# Reading a nanobody interface with a DUF4286 protein

The target was a DUF4286 domain-containing protein from Bacteroidales, possibly one domain of it: MFIFAIEIAEKKNKKTPQMIVFNTTFHVDAALHEEFVDYMLEVFIPIATRSGLLTSPRLSRVFGEEGEEGYSYAMEFTAADLATLEQWNNEESNRVVTPLLEKFREKVAGFSTVMQTISY

The starting binder was a nanobody: QVKLQQSGGGLVQPGGSLRLSCAASESIGINSIMGWYRQAPGNQRELVATIRLFGYRDYADSVKGRFTISRDNAKNTVYLQMNNLEPGDTAVYYCNLEIERFGGGVDDYWGQGTQVTVSS

Folding the sequences together gives this model.
């Protein structure tokens, strides 16, 4: 088994609260990227944050390596802790995942990463 | 403990199609990867296809363009649509759920296996 010394840096409380960041990096077919951005702003984000379990939405363009086709966007949310993110996944995620995949099919695909902020 | 229940499979002629299903007994976490592996007699088990929560997919080169993986998050189920089957696709197909833990480590769950036979 691996020991990940970096991941457990909880000794430093205080300066900023530790939060969970839920990021999904979407790769979007070049023909659809403007429609994708509109959908994320007008439909996805409002639904994803409706319950209040996820907050602080941020949609960012991710600059790619030379020669990449299509566009990449990072869709970021904050959750208070892992339990809150798990609750959102269990109760709310289908409301955003299924419609996104039905609308864009294989032209949009997302890779999710869950991170914990480091206090300083 | 997660259980994976597979269905589908069987005997088909070359050029035929089959659809495999795999239902997980519990909600699939955000860091989960579901997919399909296959094993022919005398060979190592090999990756066929994987899918993540937001549709990021990966395929073995040998099946690209012929197989399509998809998921229904509300049913905790993944599907493998296999088209234009060839005798080389004959194998036992296993559903896999891989869960990457935040503290490191990986949990793997396997379905019972489904025989797919493509008669020459």
């Amino acid at each position: 088994m691996f020991i990940f010394a970096i991941e457990i840096a909880e000794k430093k409380n205080k300066k900023t609260p530790q939060m969970i960041v839920f990021n999904t990096t979407f790769h979007v077919d070049a023909a659809l990227h403007e429609e994708f951005v509109d959908y994320m702003l007008e439909v996805f984000i409002p639904i994803a944050t409706r319950s209040g379990l996820l907050t602080s939405p941020r949609l960012s363009r991710v600059f790619g390596e030379e020669g990449e086709e299509g566009y990449s966007y990072a869709m970021e949310f904050t959750a208070a802790d892992l339990a809150t993110l798990e609750q959102w996944n269990n109760e709310e995620s289908n409301r955003v995942v299924t419609p996104l995949l039905e609308k864009f099919r294989e032209k949009v695909a997302g890779f999710s990463t869950v991170m914990q902020t480091i206090s300083y | 403990q997660v259980k994976l229940q597979q269905s589908g499979g069987g005997l088909v002629q070359p050029g035929g199609s089959l659809r495999l299903s795999c239902a997980a007994s519990e909600s699939i976490g955000i860091n989960s990867i579901m997919g399909w592996y296959r094993q022919a007699p005398g060979n190592q088990r090999e990756l066929v296809a994987t899918i993540r929560l937001f549709g990021y997919r990966d395929y073995a080169d040998s099946v690209k363009g012929r197989f399509t993986i998809s998921r229904d998050n509300a049913k905790n189920t993944v599907y493998l649509q296999m088209n234009n089957l060839e005798p080389g696709d004959t194998a036992v197909y296993y559903c896999n759920l891989e869960i990457e833990r935040f503290g490191g480590g990986v949990d793997d769950y396997w379905g019972q296996g489904t025989q797919v036979t493509v008669s020459s």

All structures and binding effects here come from computation, with nothing measured. Numbering runs sequentially along each chain.

The nanobody sat across the target's helices and strands. Its CDR2 loop placed Phe54 among mostly hydrophobic side chains and made backbone hydrogen bonds with the target's Gly110. CDR1 lay against the target's Asn89 and Asn90, with Ile30 reaching its Phe22, while Phe102 in CDR3 rested on the target's Leu82 and Val114.

## Round 1: Tyr56Arg + Phe102Ile

The binder's Tyr56 paired backbones with target Gly110 and rested on target Phe111, while Phe102 covered target Leu82 and Val114. Think of this pair as a large predicted downgrade to binding.

The pose shifted: Arg56 only grazed target Ala109, Ile102 had no stable partner, and the binder's Arg52 left target Phe111. Either lost ring could have been responsible.

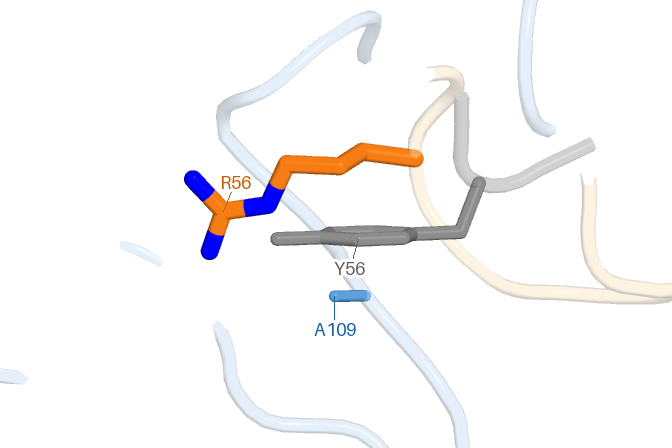
Tyr56Arg near target Ala109, the old binder overlaid on the new pose, with the old side chain gray, the new orange and target residues blue. Here and below, any dashes link polar atoms that lie close in one sampled model; only those that persist from model to model count as bonds in the text.

## Round 2: Phe54Tyr

The binder's Phe54 sat among target Thr24, Phe26, Phe44, Val96, Val97 and Leu100, and paired backbones with Gly110. For the Phe54Tyr variant, predicted binding deteriorated sharply.

No reliable pose emerged. Tyrosine adds only a hydroxyl, but burying that polar group in a tight, greasy pocket was probably costly.

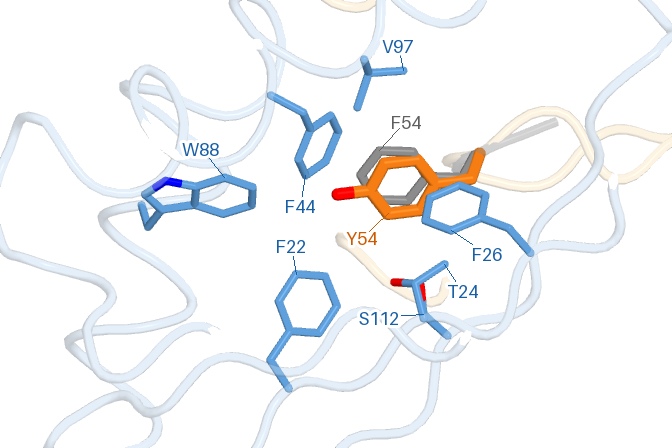
Phe54Tyr with target residues including Phe26, Phe44 and Val97.

## Round 3: Ile30Arg

The binder's Ile30 nestled against target Phe22, Leu85, Asn89 and Val114. The Ile30Arg variant was predicted to bind far worse.

Of these partners, Arg30 kept only Asn89. A long, charged side chain seemed a poor match for the hydrophobic surface that isoleucine had covered.

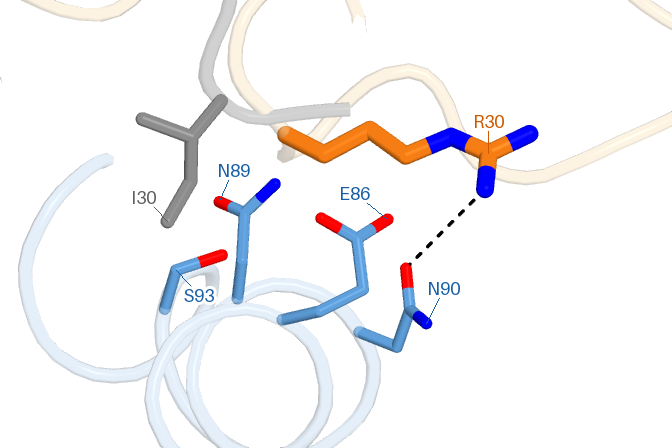
Ile30Arg near target Glu86, Asn89 and Asn90, the old binder overlaid on the new pose.

## Round 4: Ser27Ala

In CDR1, Ser27 hydrogen-bonded to target Asn90. Here Ser27Ala kept computed binding about steady, and it was not adopted.

Ala27 made no lasting contact, while the binder's framework Arg71 met target Leu101. The lost bond was apparently worth little, as is common where water can compete.

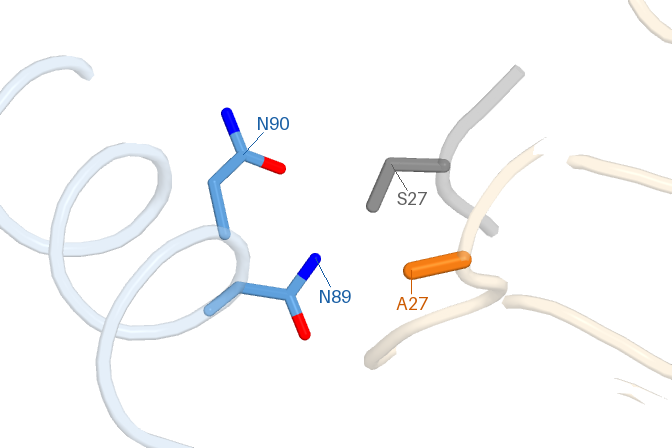
Ser27Ala beside target Asn89 and Asn90.

## Round 5: Ile28Leu + Val106Ser

In CDR1, Ile28 made a backbone hydrogen bond to target Asn89; Val106 in CDR3 had no regular partner. With both substitutions, the binder ranked above the running best in predicted binding, and both were carried forward.

Leu28 merely brushed target Asn94, and Ser106 stayed clear. Elsewhere, the binder's Ser27 and Asn31 gained hydrogen bonds to target Asn94 and Asn89 respectively, and Phe102 took over target Leu85 from Ile30. The benefit may have come from resettled loops, though neither substitution was tested alone.

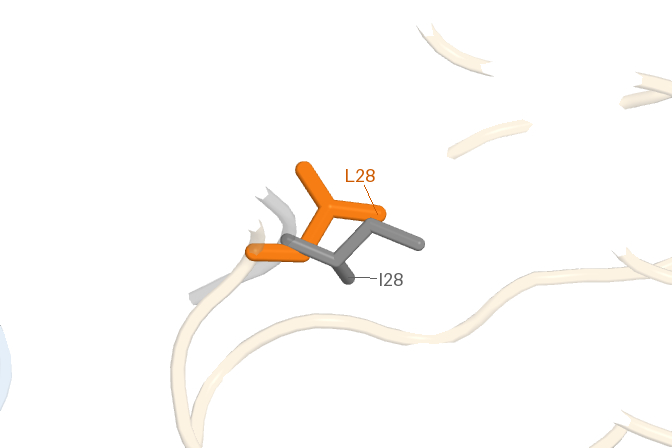
Ile28Leu, the old binder overlaid on the new pose, with no target residue near enough to draw.

## Round 6: Arg52Gly

In CDR2, Arg52 lay against target Phe111. Think of Arg52Gly as a downgrade to modelled binding.

Gly52 lost that contact. Arginine's long stem and flat, charged tip suit an aromatic face, whereas glycine offers no side chain and may also have loosened the loop.

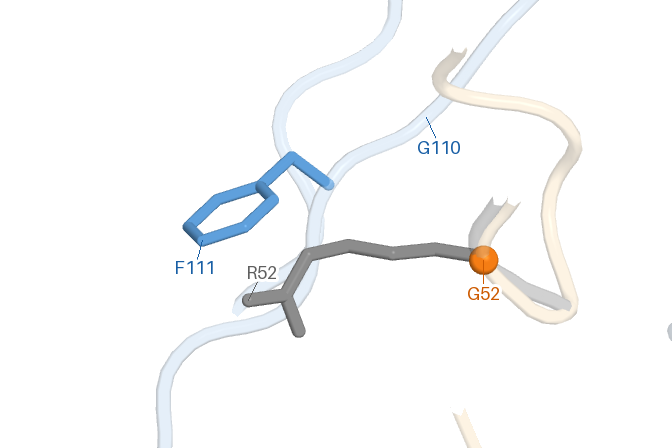
Arg52Gly beside target Gly110 and Phe111.

## Round 7: Ser27Asp + Phe102Val

The binder's Ser27 now hydrogen-bonded to target Asn94, and Phe102 spanned target Leu85, Glu86, Asn89 and Val114. For this variant, predicted binding deteriorated steeply.

Asp27 scarcely reached target Asn90, and Val102 touched only target Leu82 and Val114. The binder's Ile30 and Asn31 lost their hydrogen bonds to target Asn89, although Leu28 gained one. Valine was plausibly too small, but the new charge may also have hurt.

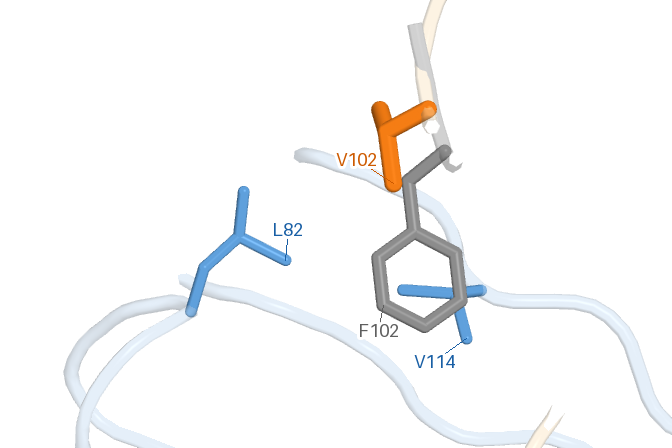
Phe102Val with target Leu82 and Val114, the old binder overlaid on the new pose.

## Round 8: Gly29Leu + Phe102Met

The binder's Gly29 skimmed target Asn89 and Ser93, while Phe102 held its patch around target Leu85. The double variant was computed to bind far worse.

Leu29 added little contact, Met102 touched only target Leu82, and the hydrogen bonds from the binder's Ser27 and Asn31 disappeared. Flexible methionine may have been no substitute for a flat ring, or leucine may have distorted CDR1.

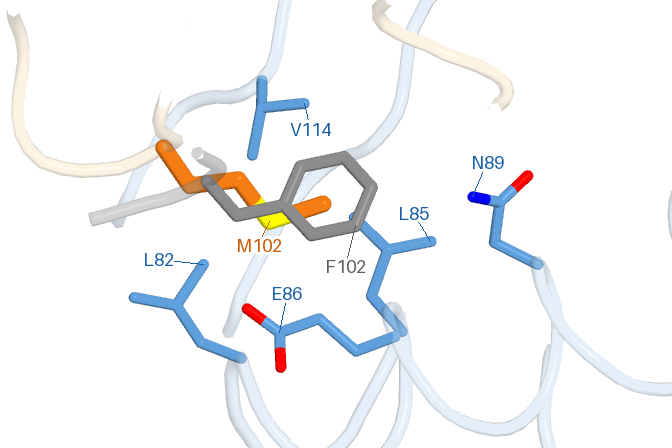
Phe102Met with target residues including Leu82, Leu85 and Val114.

## Round 9: Gly55Thr

In CDR2, Gly55 lightly touched target Ala109 and Gly110. Here Gly55Thr lowered predicted binding greatly.

Thr55 hydrogen-bonded to the backbone of target Val108, but the binder's Phe54, Tyr56 and Ile30 lost packing against target Phe44, Phe111 and Asn89 respectively. Glycine permits backbone shapes that branched threonine resists, so the new bond probably came at the expense of the loop's fit.

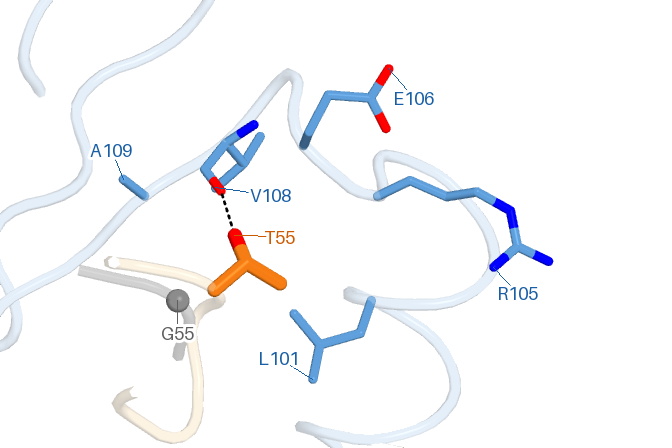
Gly55Thr near target Glu106, Val108 and Ala109.

## Round 10: Ile30Ala + Tyr56Phe

The binder's Ile30 contacted target Phe22, Trp88 and Asn89, while Tyr56 lay along target Gly110 and Phe111. With these substitutions, the binder fell far below the running best in expected binding.

The model gave no trustworthy pose. Alanine likely left hydrophobic space unfilled, though the missing tyrosine hydroxyl could also have mattered.

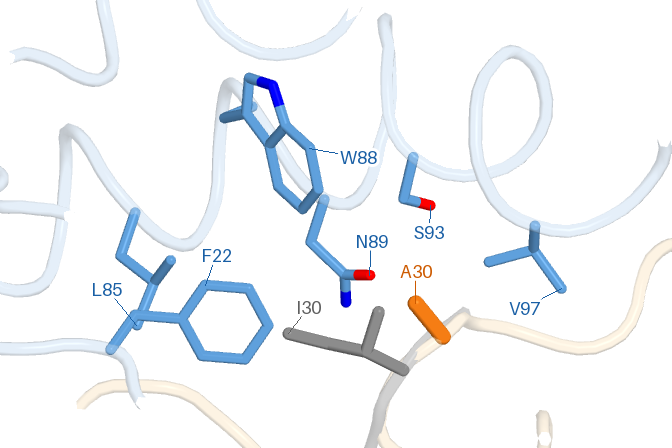
Ile30Ala near target Phe22, Trp88 and Asn89, the variant overlaid on the earlier design's pose.

## Round 11: Ile30Thr + Arg57Lys

The binder's Ile30 still sat against target Phe22, Trp88 and Asn89, and Arg57 in CDR2 just reached target Glu106. Think of this combination as a major downgrade to predicted binding.

Thr30 kept target Phe22 and added a hydrogen bond to Asn89, but lost Trp88; Lys57 had no consistent contact. A polar bond perhaps could not replace hydrophobic bulk, although the lysine's share was unresolved.

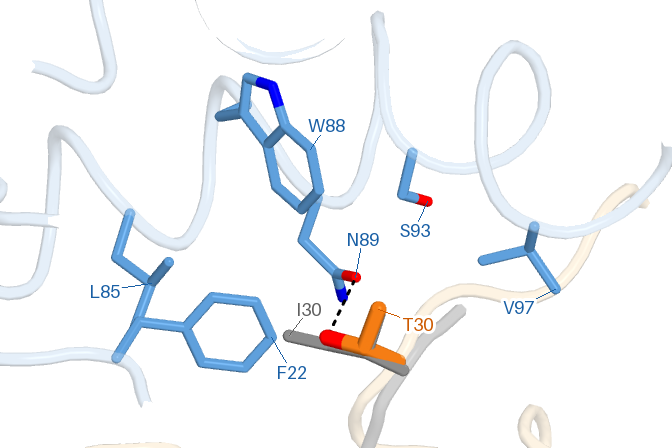
Ile30Thr with target Phe22, Trp88 and Asn89.

## Round 12: Gly29Lys + Ile30Phe

The binder's Gly29 hardly met target Asn89 and Ser93, while Ile30 occupied its site beside target Phe22. For this variant, modelled binding deteriorated severely.

Lys29 lay on target Asn89 and Asn90, and Phe30 spread across target Phe22, Thr24, Trp88, Ser93, Val96 and Val97. However, the binder's Phe54 lost target Phe44, and both Arg52 and Tyr56 left target Phe111. Added bulk in CDR1, from either substitution, may have pushed CDR2 out of place.

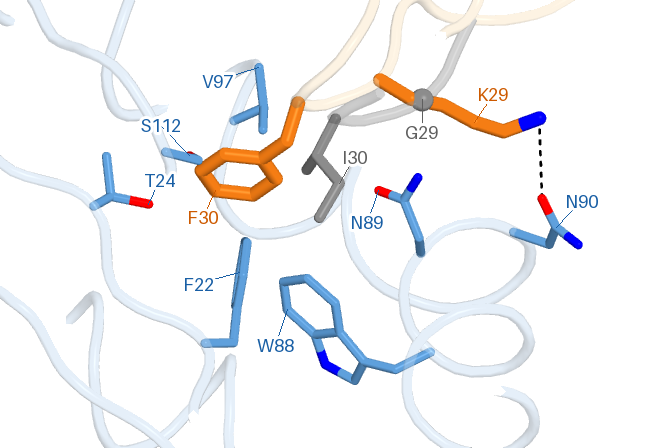
Gly29Lys + Ile30Phe with target residues including Phe22, Trp88 and Asn89.

## Round 13: Leu53Tyr

In CDR2, Leu53 leaned on target Val97. The Leu53Tyr variant was predicted to bind better and became the running best.

Tyr53 kept that contact and added a hydrogen bond to target Asn94. An aromatic ring probably suited this partly polar helix surface by covering it more broadly.

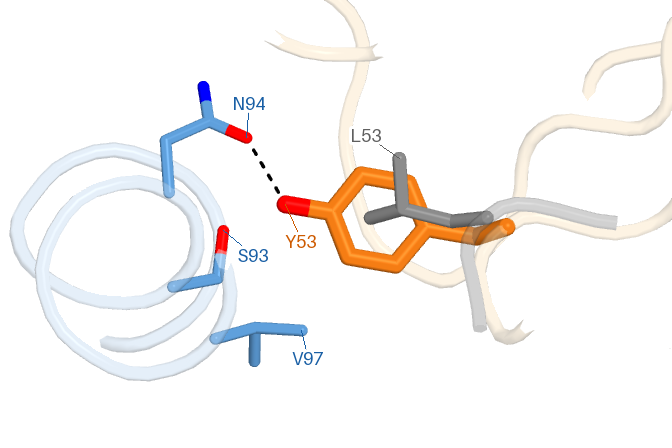
Leu53Tyr against target Ser93, Asn94 and Val97.

## Round 14: Ser27Phe + Phe54Trp

The binder's Ser27 hydrogen-bonded to target Asn94, and Phe54 filled the pocket by target Phe22, Phe26 and Val97. Here the two substitutions lowered computed binding substantially.

Phe27 rested on target Asn90 and Asn94. Trp54 stayed in the pocket and hydrogen-bonded to target Ser112, but the binder's Tyr56 lost both its backbone pairing and its packing. The larger ring may have levered CDR2 off the strand, though Phe27 could have contributed.

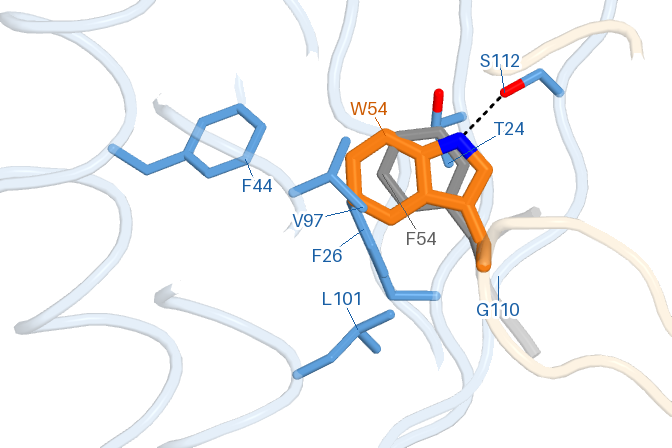
Phe54Trp among target residues including Phe26, Phe44 and Ser112.

## Round 15: Tyr53Phe + Glu98Lys

The binder's Tyr53 engaged target Asn94 and Val97, while Glu98 in CDR3 had no settled contact. With this pair, the binder ranked above the running best in predicted binding, and both were kept.

Phe53 lay across target Ser93, Asn94 and Val97, suggesting that the ring mattered more than the hydroxyl. The binder's framework Asn73 also reached target Val97, while Ile30 lost target Trp88. Lys98 remained out of contact, but its reversed charge could have helped indirectly.

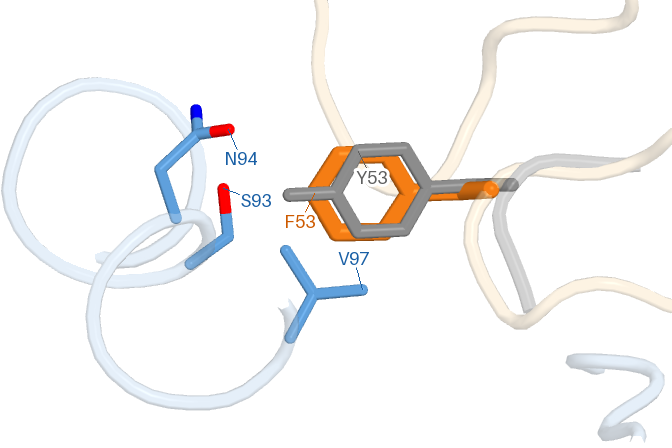
Tyr53Phe against target Ser93, Asn94 and Val97.

## Round 16: Leu28Asn + Phe53Trp

The binder's Leu28 now made a backbone hydrogen bond to target Asn94, and Phe53 covered target Ser93, Asn94 and Val97. Think of this pair as a steep downgrade to expected binding.

Asn28 had no persistent contact, and Trp53 lost target Ser93. Tryptophan may have been oversized, or asparagine may have unsettled CDR1.

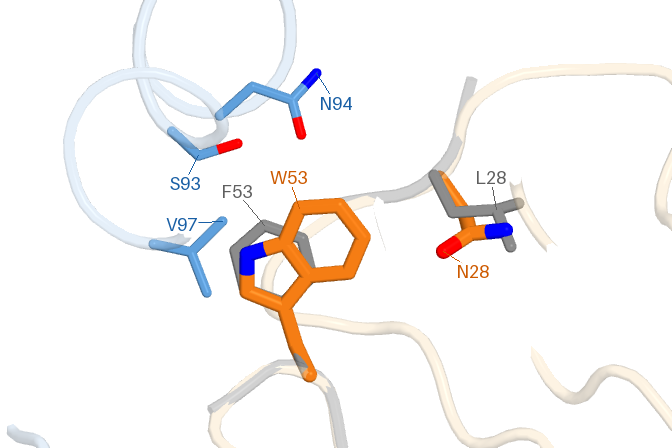
Leu28Asn + Phe53Trp with target Ser93, Asn94 and Val97.

## What this target wants

The best design, from round 15, carried Ile28Leu + Leu53Phe + Glu98Lys + Val106Ser. It had a confidently modelled interface and far better predicted binding than the start.

Final sequence: QVKLQQSGGGLVQPGGSLRLSCAASESLGINSIMGWYRQAPGNQRELVATIRFFGYRDYADSVKGRFTISRDNAKNTVYLQMNNLEPGDTAVYYCNLKIERFGGGSDDYWGQGTQVTVSS

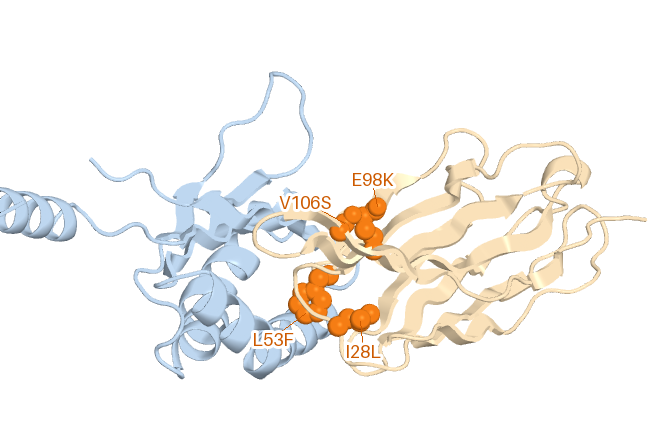
The final complex, with the target pale blue, the binder pale orange and side chains that differ from the start as orange spheres.

The predictions favor a CDR2 with Phe54 in the hydrophobic pocket, Gly55 beside it, Arg52 and Tyr56 against target Phe111, and backbone pairing with target Gly110. Binder position 53 favors a single aromatic ring over target Val97. In CDR1, they favor a medium-sized hydrophobic residue at 30, against target Phe22, with hydrogen bonds to target Asn89 and Asn94 nearby. The binder's Gly29 and Phe102 also appear worth keeping, although they, like Tyr56, were only changed alongside other residues. Binder position 27 tolerated alanine in the starting design.

The predictions argue against a hydroxyl on the ring at binder position 54, arginine at 30, threonine at 55 and removing the side chain at 52. Less certainly, they discourage tryptophan at 53 or 54 and any new contact that pulls CDR2 away from the target's strand.